Q: How does a small helical protein grip a surface made largely of greasy side chains, with charged and polar groups mixed among them? The target is a glyoxalase/fosfomycin resistance/dioxygenase domain-containing protein from Betaproteobacteria, and the binder is a 63-residue minibinder.

Target sequence: MPQISPYLSFDGDCAEAMRFYERVLGGKLVALMTYGEGPPELQATVPVAFHGRVLHACLDLDGQTLMASDTAGEACGGPYEGQKGVSLALTYPTVSDAQRVFQALSEHGKVVMPMQRTFWAETFGMAVDQYGTSWLINGGAMS

Starting binder: MTEEEVIRLAAYMIQQALKSKDDEKAREWLKDYLKNLSEEEKKIFKDTVKAQFGEETAKKFLN

This is the structural model for those sequences.
């Protein structure tokens, strides 16, 4: 079976977002490389102001990976329009972990659906975090 | 909620209802949840369910 790994795109705040996810979700940020840390020919592909932008970041969540980067500019892709058409789902065995993570992800973002009991989970909520990532959070078994 | 958020929510909730072993519990919960939506949001929700899952599924869980 193939592995699937999300690859998120940000518009300059990838490092901040990925450190935030490390704090909230746990795991280990195993890669974080900027354009300025790359070779001269790579650096030449972007304005100097973008050399602090993240070329590649990877958060390891117990063998699962969440990857991300910042956009390299708009000359080839147009303006950044945010993350679209995707949500990341987290499922926790316990209600307390789900609620803690939901609170942290939503604190400076948007609560789309507040954590509440549903017919399929002891608690469920939807949020968009301050960096524009959409989350679905389930906690507790309903069997 | 935006239209996109309502669409995503509707699809997710009906998938959970289809996995559920208790259709009546799902229907009653959904009935109560829809009361919290605006008339516009309700229309988007119901139209999404019909379009993605069919009329029979929409009747089963949303009537």
């Amino acid at each position: 079976m193939p592995q699937i790994s999300p690859y998120l795109s940000f518009d300059g705040d990838c490092a901040e977002a990925m450190r935030f996810y490390e704090r909230v979700l746990g795991g280990k940020l195993v890669a974080l490389m900027t354009y300025g840390e790359g070779p001269p020919e790579l650096q030449a592909t972007v304005p100097v102001a973008f050399h602090g932008r993240v070329l590649h970041a990877c958060l390891d969540l117990d063998g699962q990976t969440l990857m991300a980067s910042d956009t390299a500019g708009e000359a080839c892709g147009g303006p950044y329009e945010g993350q679209k058409g995707v949500s990341l789902a987290l499922t926790y065995p316990t209600v307390s972990d789900a609620q803690r993570v939901f609170q942290a992800l939503s604190e400076h973002g948007k609560v789309v659906m507040p954590m509440q009991r549903t017919f399929w989970a002891e608690t469920f909520g939807m949020a968009v975090d301050q960096y524009g990532t959409s989350w679905l959070i389930n906690g507790g078994a309903m069997s | 909620m935006t239209e996109e958020e309502v669409i995503r929510l509707a699809a997710y909730m009906i998938q959970q209802a289809l996995k559920s072993k208790d259709d009546e519990k799902a229907r009653e919960w959904l009935k109560d949840y829809l009361k919290n939506l605006s008339e516009e949001e309700k229309k988007i929700f119901k139209d999404t369910v019909k379009a993605q899952f069919g009329e029979e599924t929409a009747k089963k869980f949303l009537n």

A: It has to cover nonpolar surface without stranding polar groups away from water. The target's strands present V112, M113, F124, M126 and L136 along with K110 and N138, and a loop carries R117, T118, F119 and W120. The binder's helix 1 runs across the strands to that loop, and helix 2 meets the loop and M113. Every structure here is computed, and every effect on binding is a judgment from a prediction, with nothing measured.

Q: What does R8L/K25R do to the starting binder?

A: Predicted affinity is much higher, and this design becomes the parent sequence. In helix 1, R8 hydrogen-bonds to the target's S87 and S134, whereas L8 lies against M126 and L136. The binder's L9 also gains the target's F124. In helix 2, lysine and arginine at 25 both touch F119. Covering nonpolar surface plausibly outweighs the lost hydrogen bonds, but the two edits share the result.

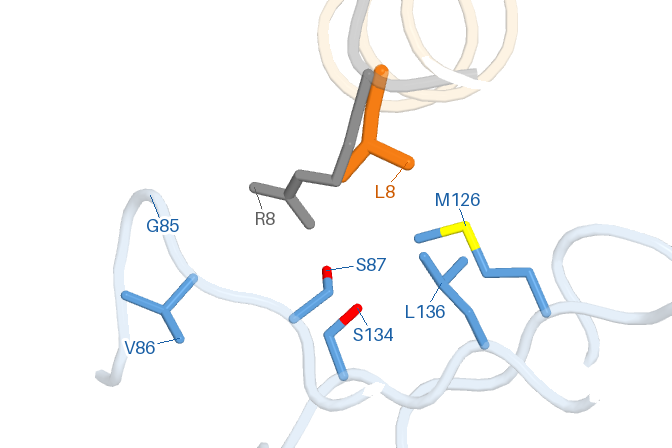
R8L beside the target's S87, M126, S134 and L136, with the old side chain gray, the new one orange and target residues blue. Throughout, dashed lines are the polar contacts of just the one model drawn; some don't hold up in repeat predictions, and the text doesn't count them.

Q: And L9T/L30R?

A: The predicted effect is strongly negative. In the parent sequence, L9 in helix 1 meets the target's M113, F124 and M126, and L30 in helix 2 meets F119. The edited binder cannot be placed reliably, so its contacts are unknown. Replacing either leucine with something polar could be responsible.

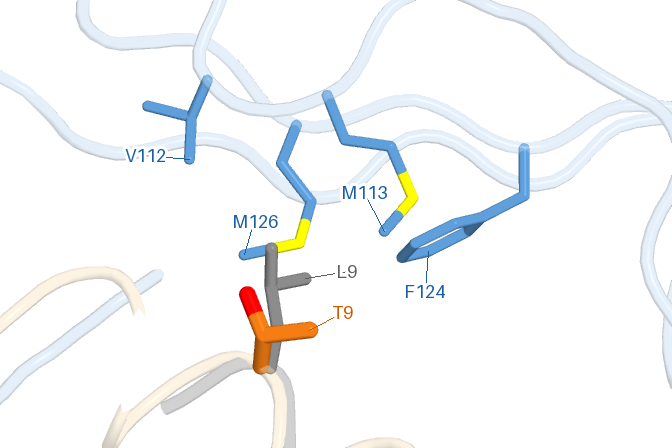
L9T with the target's V112, M113, F124 and M126.

Q: How does Q16Y fare?

A: It is expected to be a much weaker binder. Glutamine and tyrosine at this helix 1 position both rest against the target's F119 and W120. The ring finds no new partner in this design, and the contacts leave the drop unexplained.

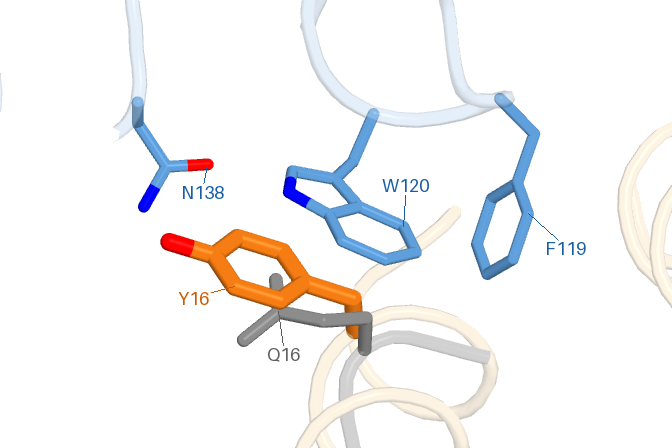
Q16Y near the target's F119, W120 and N138.

Q: What about E5L?

A: Predicted affinity is far lower. E5, early in helix 1, forms a salt bridge with the target's K110 and touches V112. Leucine keeps V112 and adds M126 but cannot pair with the lysine, and the binder's L9 loses M113. The extra nonpolar contact seems a poor trade for the charge pair.

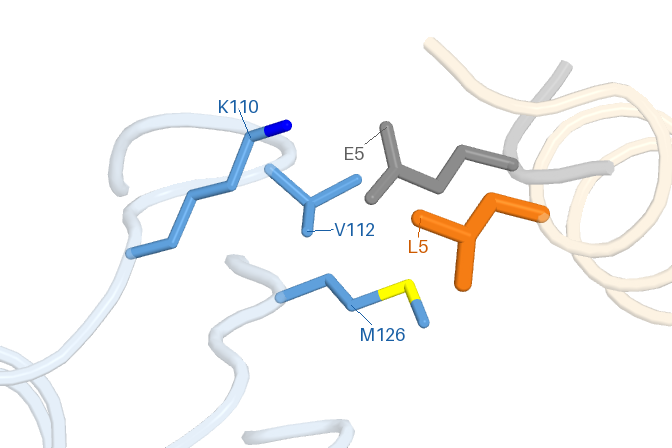
E5L with the target's K110, V112 and M126.

Q: What happens with E5P/L9M?

A: This design is expected to be a far weaker binder. P5 has no salt bridge and only grazes the target's V112, which the binder's M1 also loses. M9 keeps M126 but lacks leucine's contacts with M113 and F124. Proline may disturb the helix too, and the costs of the two edits cannot be separated.

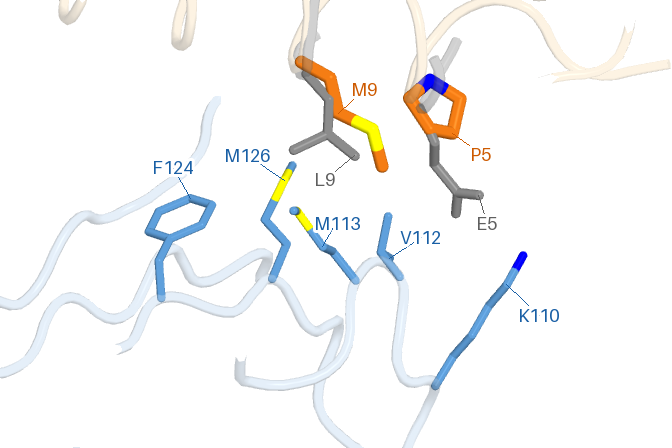
E5P/L9M among the target's K110, V112, M113, F124 and M126.

Q: And E5K?

A: The predicted effect is negative and large. Lysine reaches the target's V112 and M126, as leucine does, but puts a positive charge where glutamate paired with K110. All three replacements remove that salt bridge and fare badly, which suggests the acid matters.

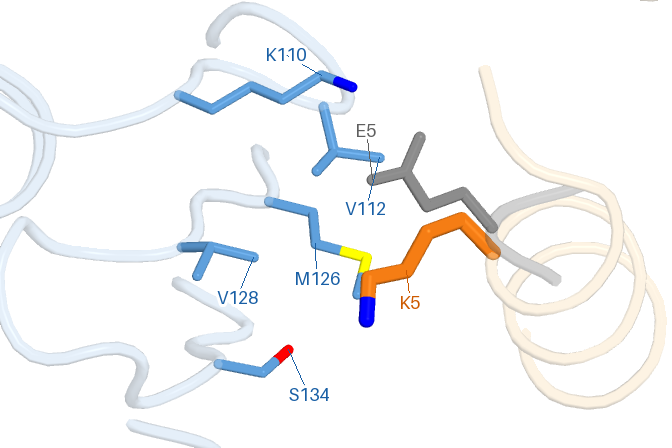
E5K near the target's K110, V112 and M126.

Q: What does Y12I/Q16M do?

A: Predicted affinity is lower. Y12, in helix 1, lies against the target's W120, F124 and L136 and hydrogen-bonds to N138. Isoleucine touches only M126 and L136, while M16 retains glutamine's partners, F119 and W120. Elsewhere the binder's L9 loses M113 and F124, and its W29 loses W120. The missing ring is a likely cause, though the paired edit leaves that open.

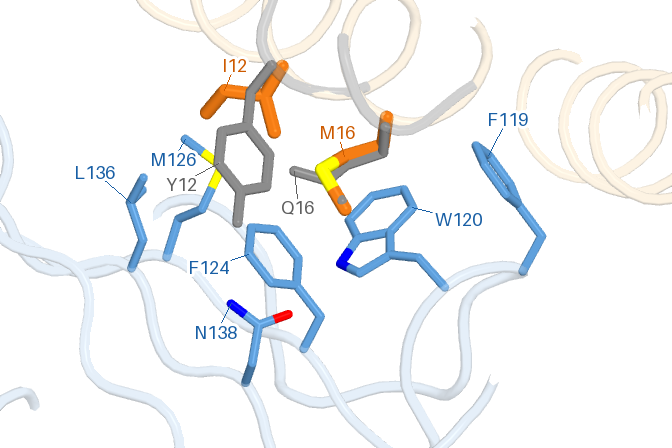
Y12I/Q16M with the target's F119, W120, F124, M126, L136 and N138.

Q: How about A26M?

A: Predicted affinity falls sharply. A26 in helix 2 sits against the target's F119. Methionine still touches that ring, but the binder's L9 loses M113 and F124, and its W29 loses M113. The longer side chain may prop the binder away from the strands.

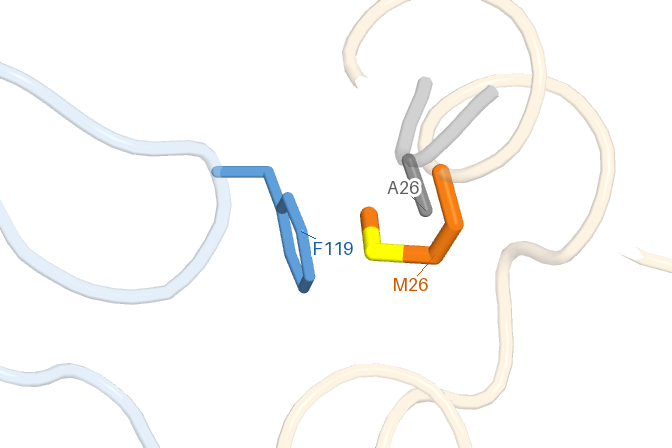
A26M beside the target's F119.

Q: What comes of Y12R/R25E?

A: It is expected to be a much weaker binder. R12 merely brushes the target's L136, giving up W120, F124 and the hydrogen bond to N138. E25 touches F119 as arginine does. The binder's L9 again loses M113 and F124, and its W29 loses W120. A charged side chain probably suits tyrosine's nonpolar surroundings poorly, although R25E may contribute.

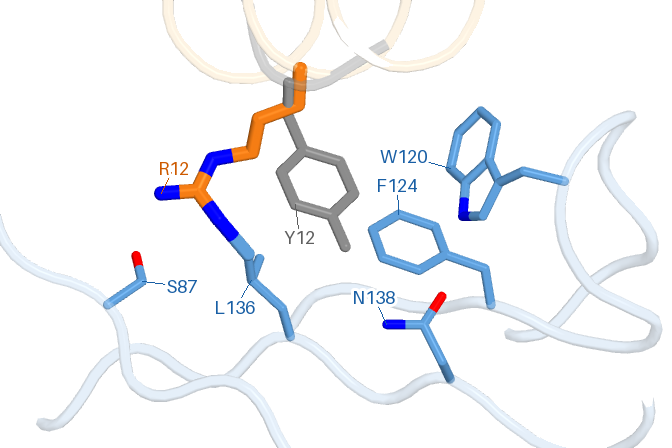
Y12R with the target's W120, F124, L136 and N138.

Q: And W29F?

A: The predicted effect is negative. From helix 2, W29 spans the target's M113, T118, F119 and W120 and hydrogen-bonds to the backbone of R117. Phenylalanine retains only T118 and F119, and the binder's L9 loses M113 and F124. Tryptophan's broader ring and its NH donor both appear useful here.

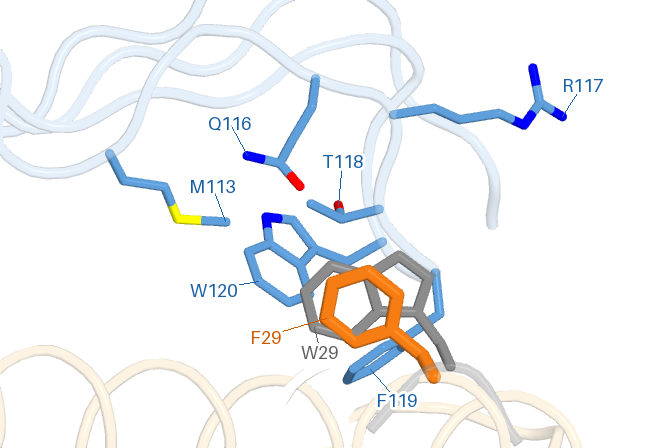
W29F beside the target's M113, R117, T118, F119 and W120.

Q: What about Y12F/A17W?

A: Predicted affinity is much lower. F12 keeps tyrosine's nonpolar partners but has no hydroxyl for the target's N138. At 17, in helix 1, tryptophan touches F119 just as alanine does, with far more bulk. The binder's L9 loses F124, and its M13 loses M113. The lost hydrogen bond, crowding, or both could be at work.

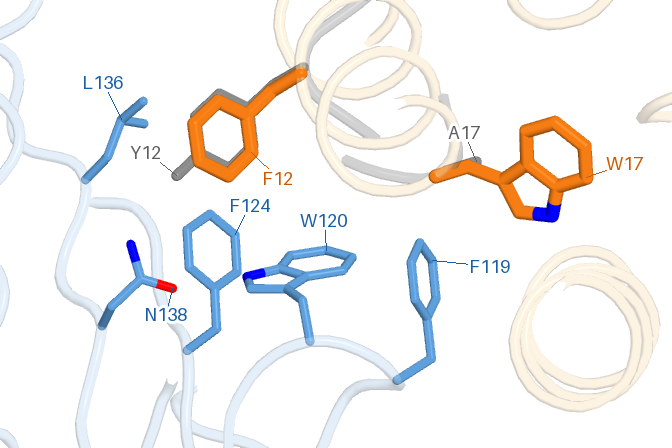
Y12F/A17W with the target's F119, W120, F124, L136 and N138.

Q: What does D23P do?

A: The predicted effect is positive, and this design becomes the parent sequence. Neither aspartate nor proline makes lasting contact with the target, so the contacts offer no explanation. Position 23 lies near the start of helix 2, where proline's rigidity might help hold the binder's shape.

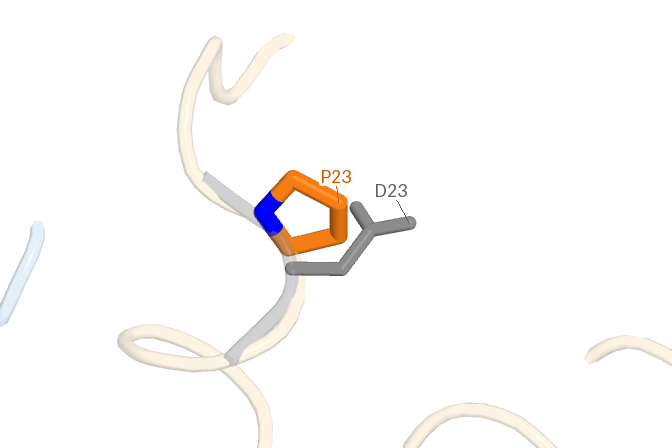
D23P, with no target residue near enough to be drawn.

Q: How does A17V fare?

A: It is expected to be a weaker binder. Valine meets the target's F119 as alanine does, but the contacts around that ring shift, with the binder's R25 gaining it and L30 losing it. Even modest extra bulk may unsettle the fit.

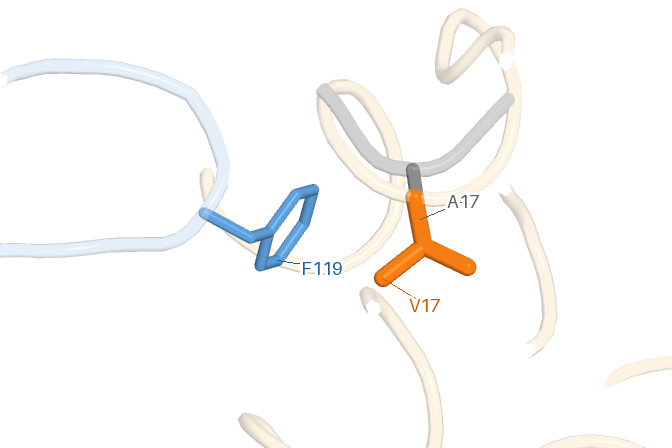
A17V beside the target's F119.

Q: And Y12Q?

A: Predicted affinity is far lower. Glutamine touches only the target's F124, losing W120, L136 and the hydrogen bond to N138. The binder's L9 loses M113 and F124, and its W29 loses W120. This single edit isolates position 12, and suggests that tyrosine both makes its own contacts and helps seat its neighbors.

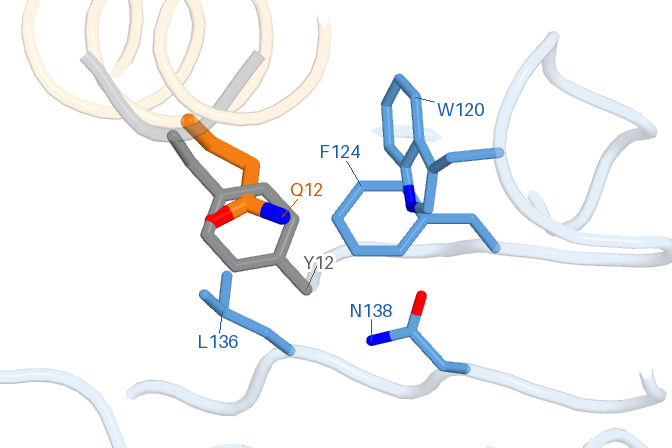
Y12Q among the target's W120, F124, L136 and N138.

Q: What happens with I7K/Q16Y?

A: Predicted affinity is higher, so this becomes the parent sequence. Position 7 in helix 1 stays clear of the target as either isoleucine or lysine. Y16 keeps F119 and W120 and now reaches the target's M142, while the binder's R25 gains a hydrogen bond to the backbone of F119. Those additions may help, yet Q16Y alone has a strongly negative predicted effect in the earlier parent sequence. Its value seems to depend on context, perhaps K7, P23 or both.

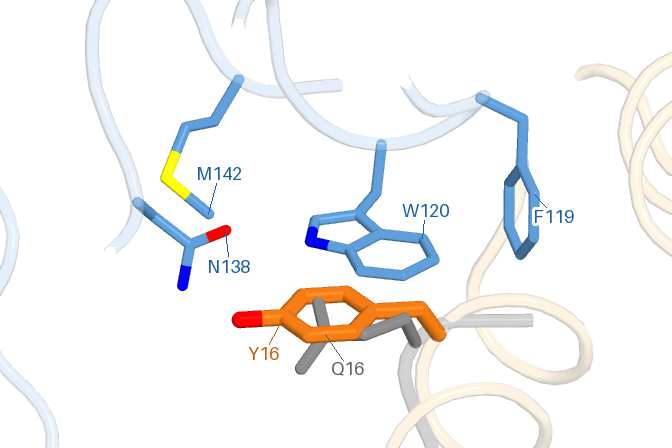
Q16Y with the target's F119, W120, N138 and M142.

Q: What about A17L/W29F?

A: The predicted effect is strongly negative. L17 touches the target's F119 as alanine does, while F29 again gives up M113, W120 and the hydrogen bond to R117's backbone. The binder's L9 loses M113 and F124, and its M13 loses M113. The drop exceeds that for W29F alone, consistent with crowding at 17, although the parent sequences differ.

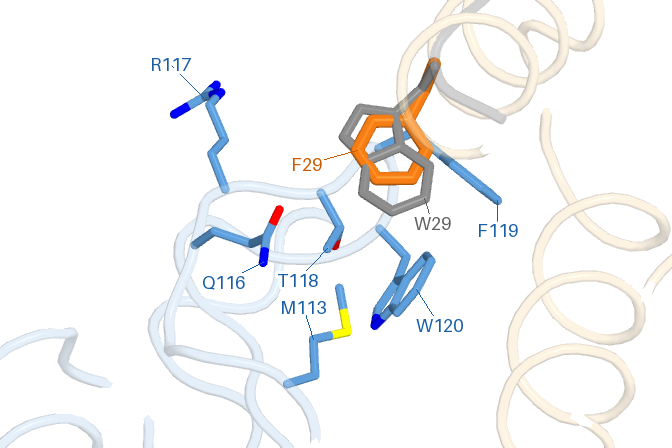
W29F with the target's M113, R117, T118, F119 and W120.

Q: And M13F/A26M?

A: This design is expected to be a far weaker binder. In the parent sequence, M13 in helix 1 meets the target's M113 and W120, and A26 meets F119. With both edits, the predicted placement is too uncertain to describe. A26M is already unfavorable alone, so little can be concluded about M13F.

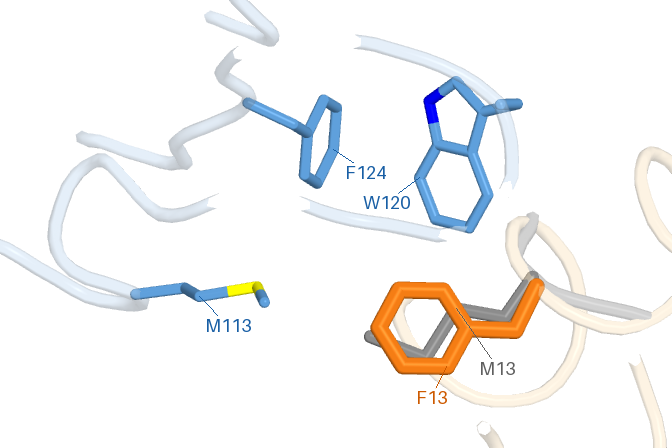
M13F near the target's M113, W120 and F124.

Q: Which design comes out best overall?

A: The one carrying I7K/R8L/Q16Y/D23P/K25R. Its predicted affinity is much higher than the starting binder's, and its interface is modelled with confidence.

Final binder: MTEEEVKLLAAYMIQYALKSKDPERAREWLKDYLKNLSEEEKKIFKDTVKAQFGEETAKKFLN

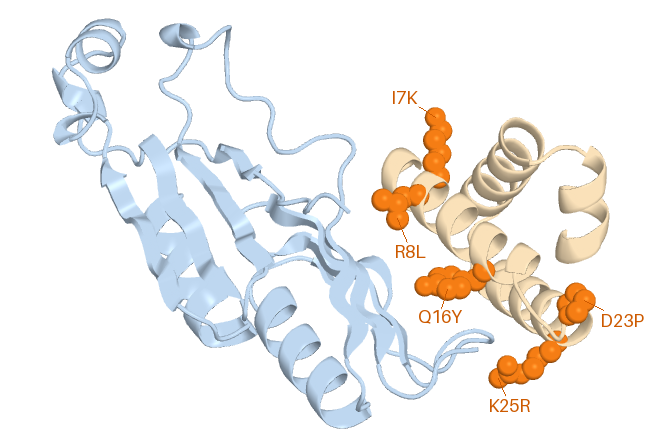
The whole final complex, with the target pale blue, the binder pale orange and side chains that differ from the start as orange spheres.

Q: What does this target want from a binder?

A: The predictions favor nonpolar coverage of the strands, held by a few well-placed polar contacts. The binder's L8, L9 and M13 cover the target's M113, F124, M126 and L136, though none is tested alone. The clearest preferences are an acid at 5 for the target's K110, tyrosine at 12 for its aromatic patch and N138, and tryptophan at 29 for M113 and the loop, including R117's backbone.

Around the target's F119, the predictions favor small alanines at binder positions 17 and 26, with R25 and L30 alongside. Proline at 23 is favored without touching the target, and tyrosine at 16 only in the company of K7 and P23. They argue against removing the charge pair at 5, replacing the rings at 12 or 29, putting polar side chains at both 9 and 30, and adding bulk at 17 or 26.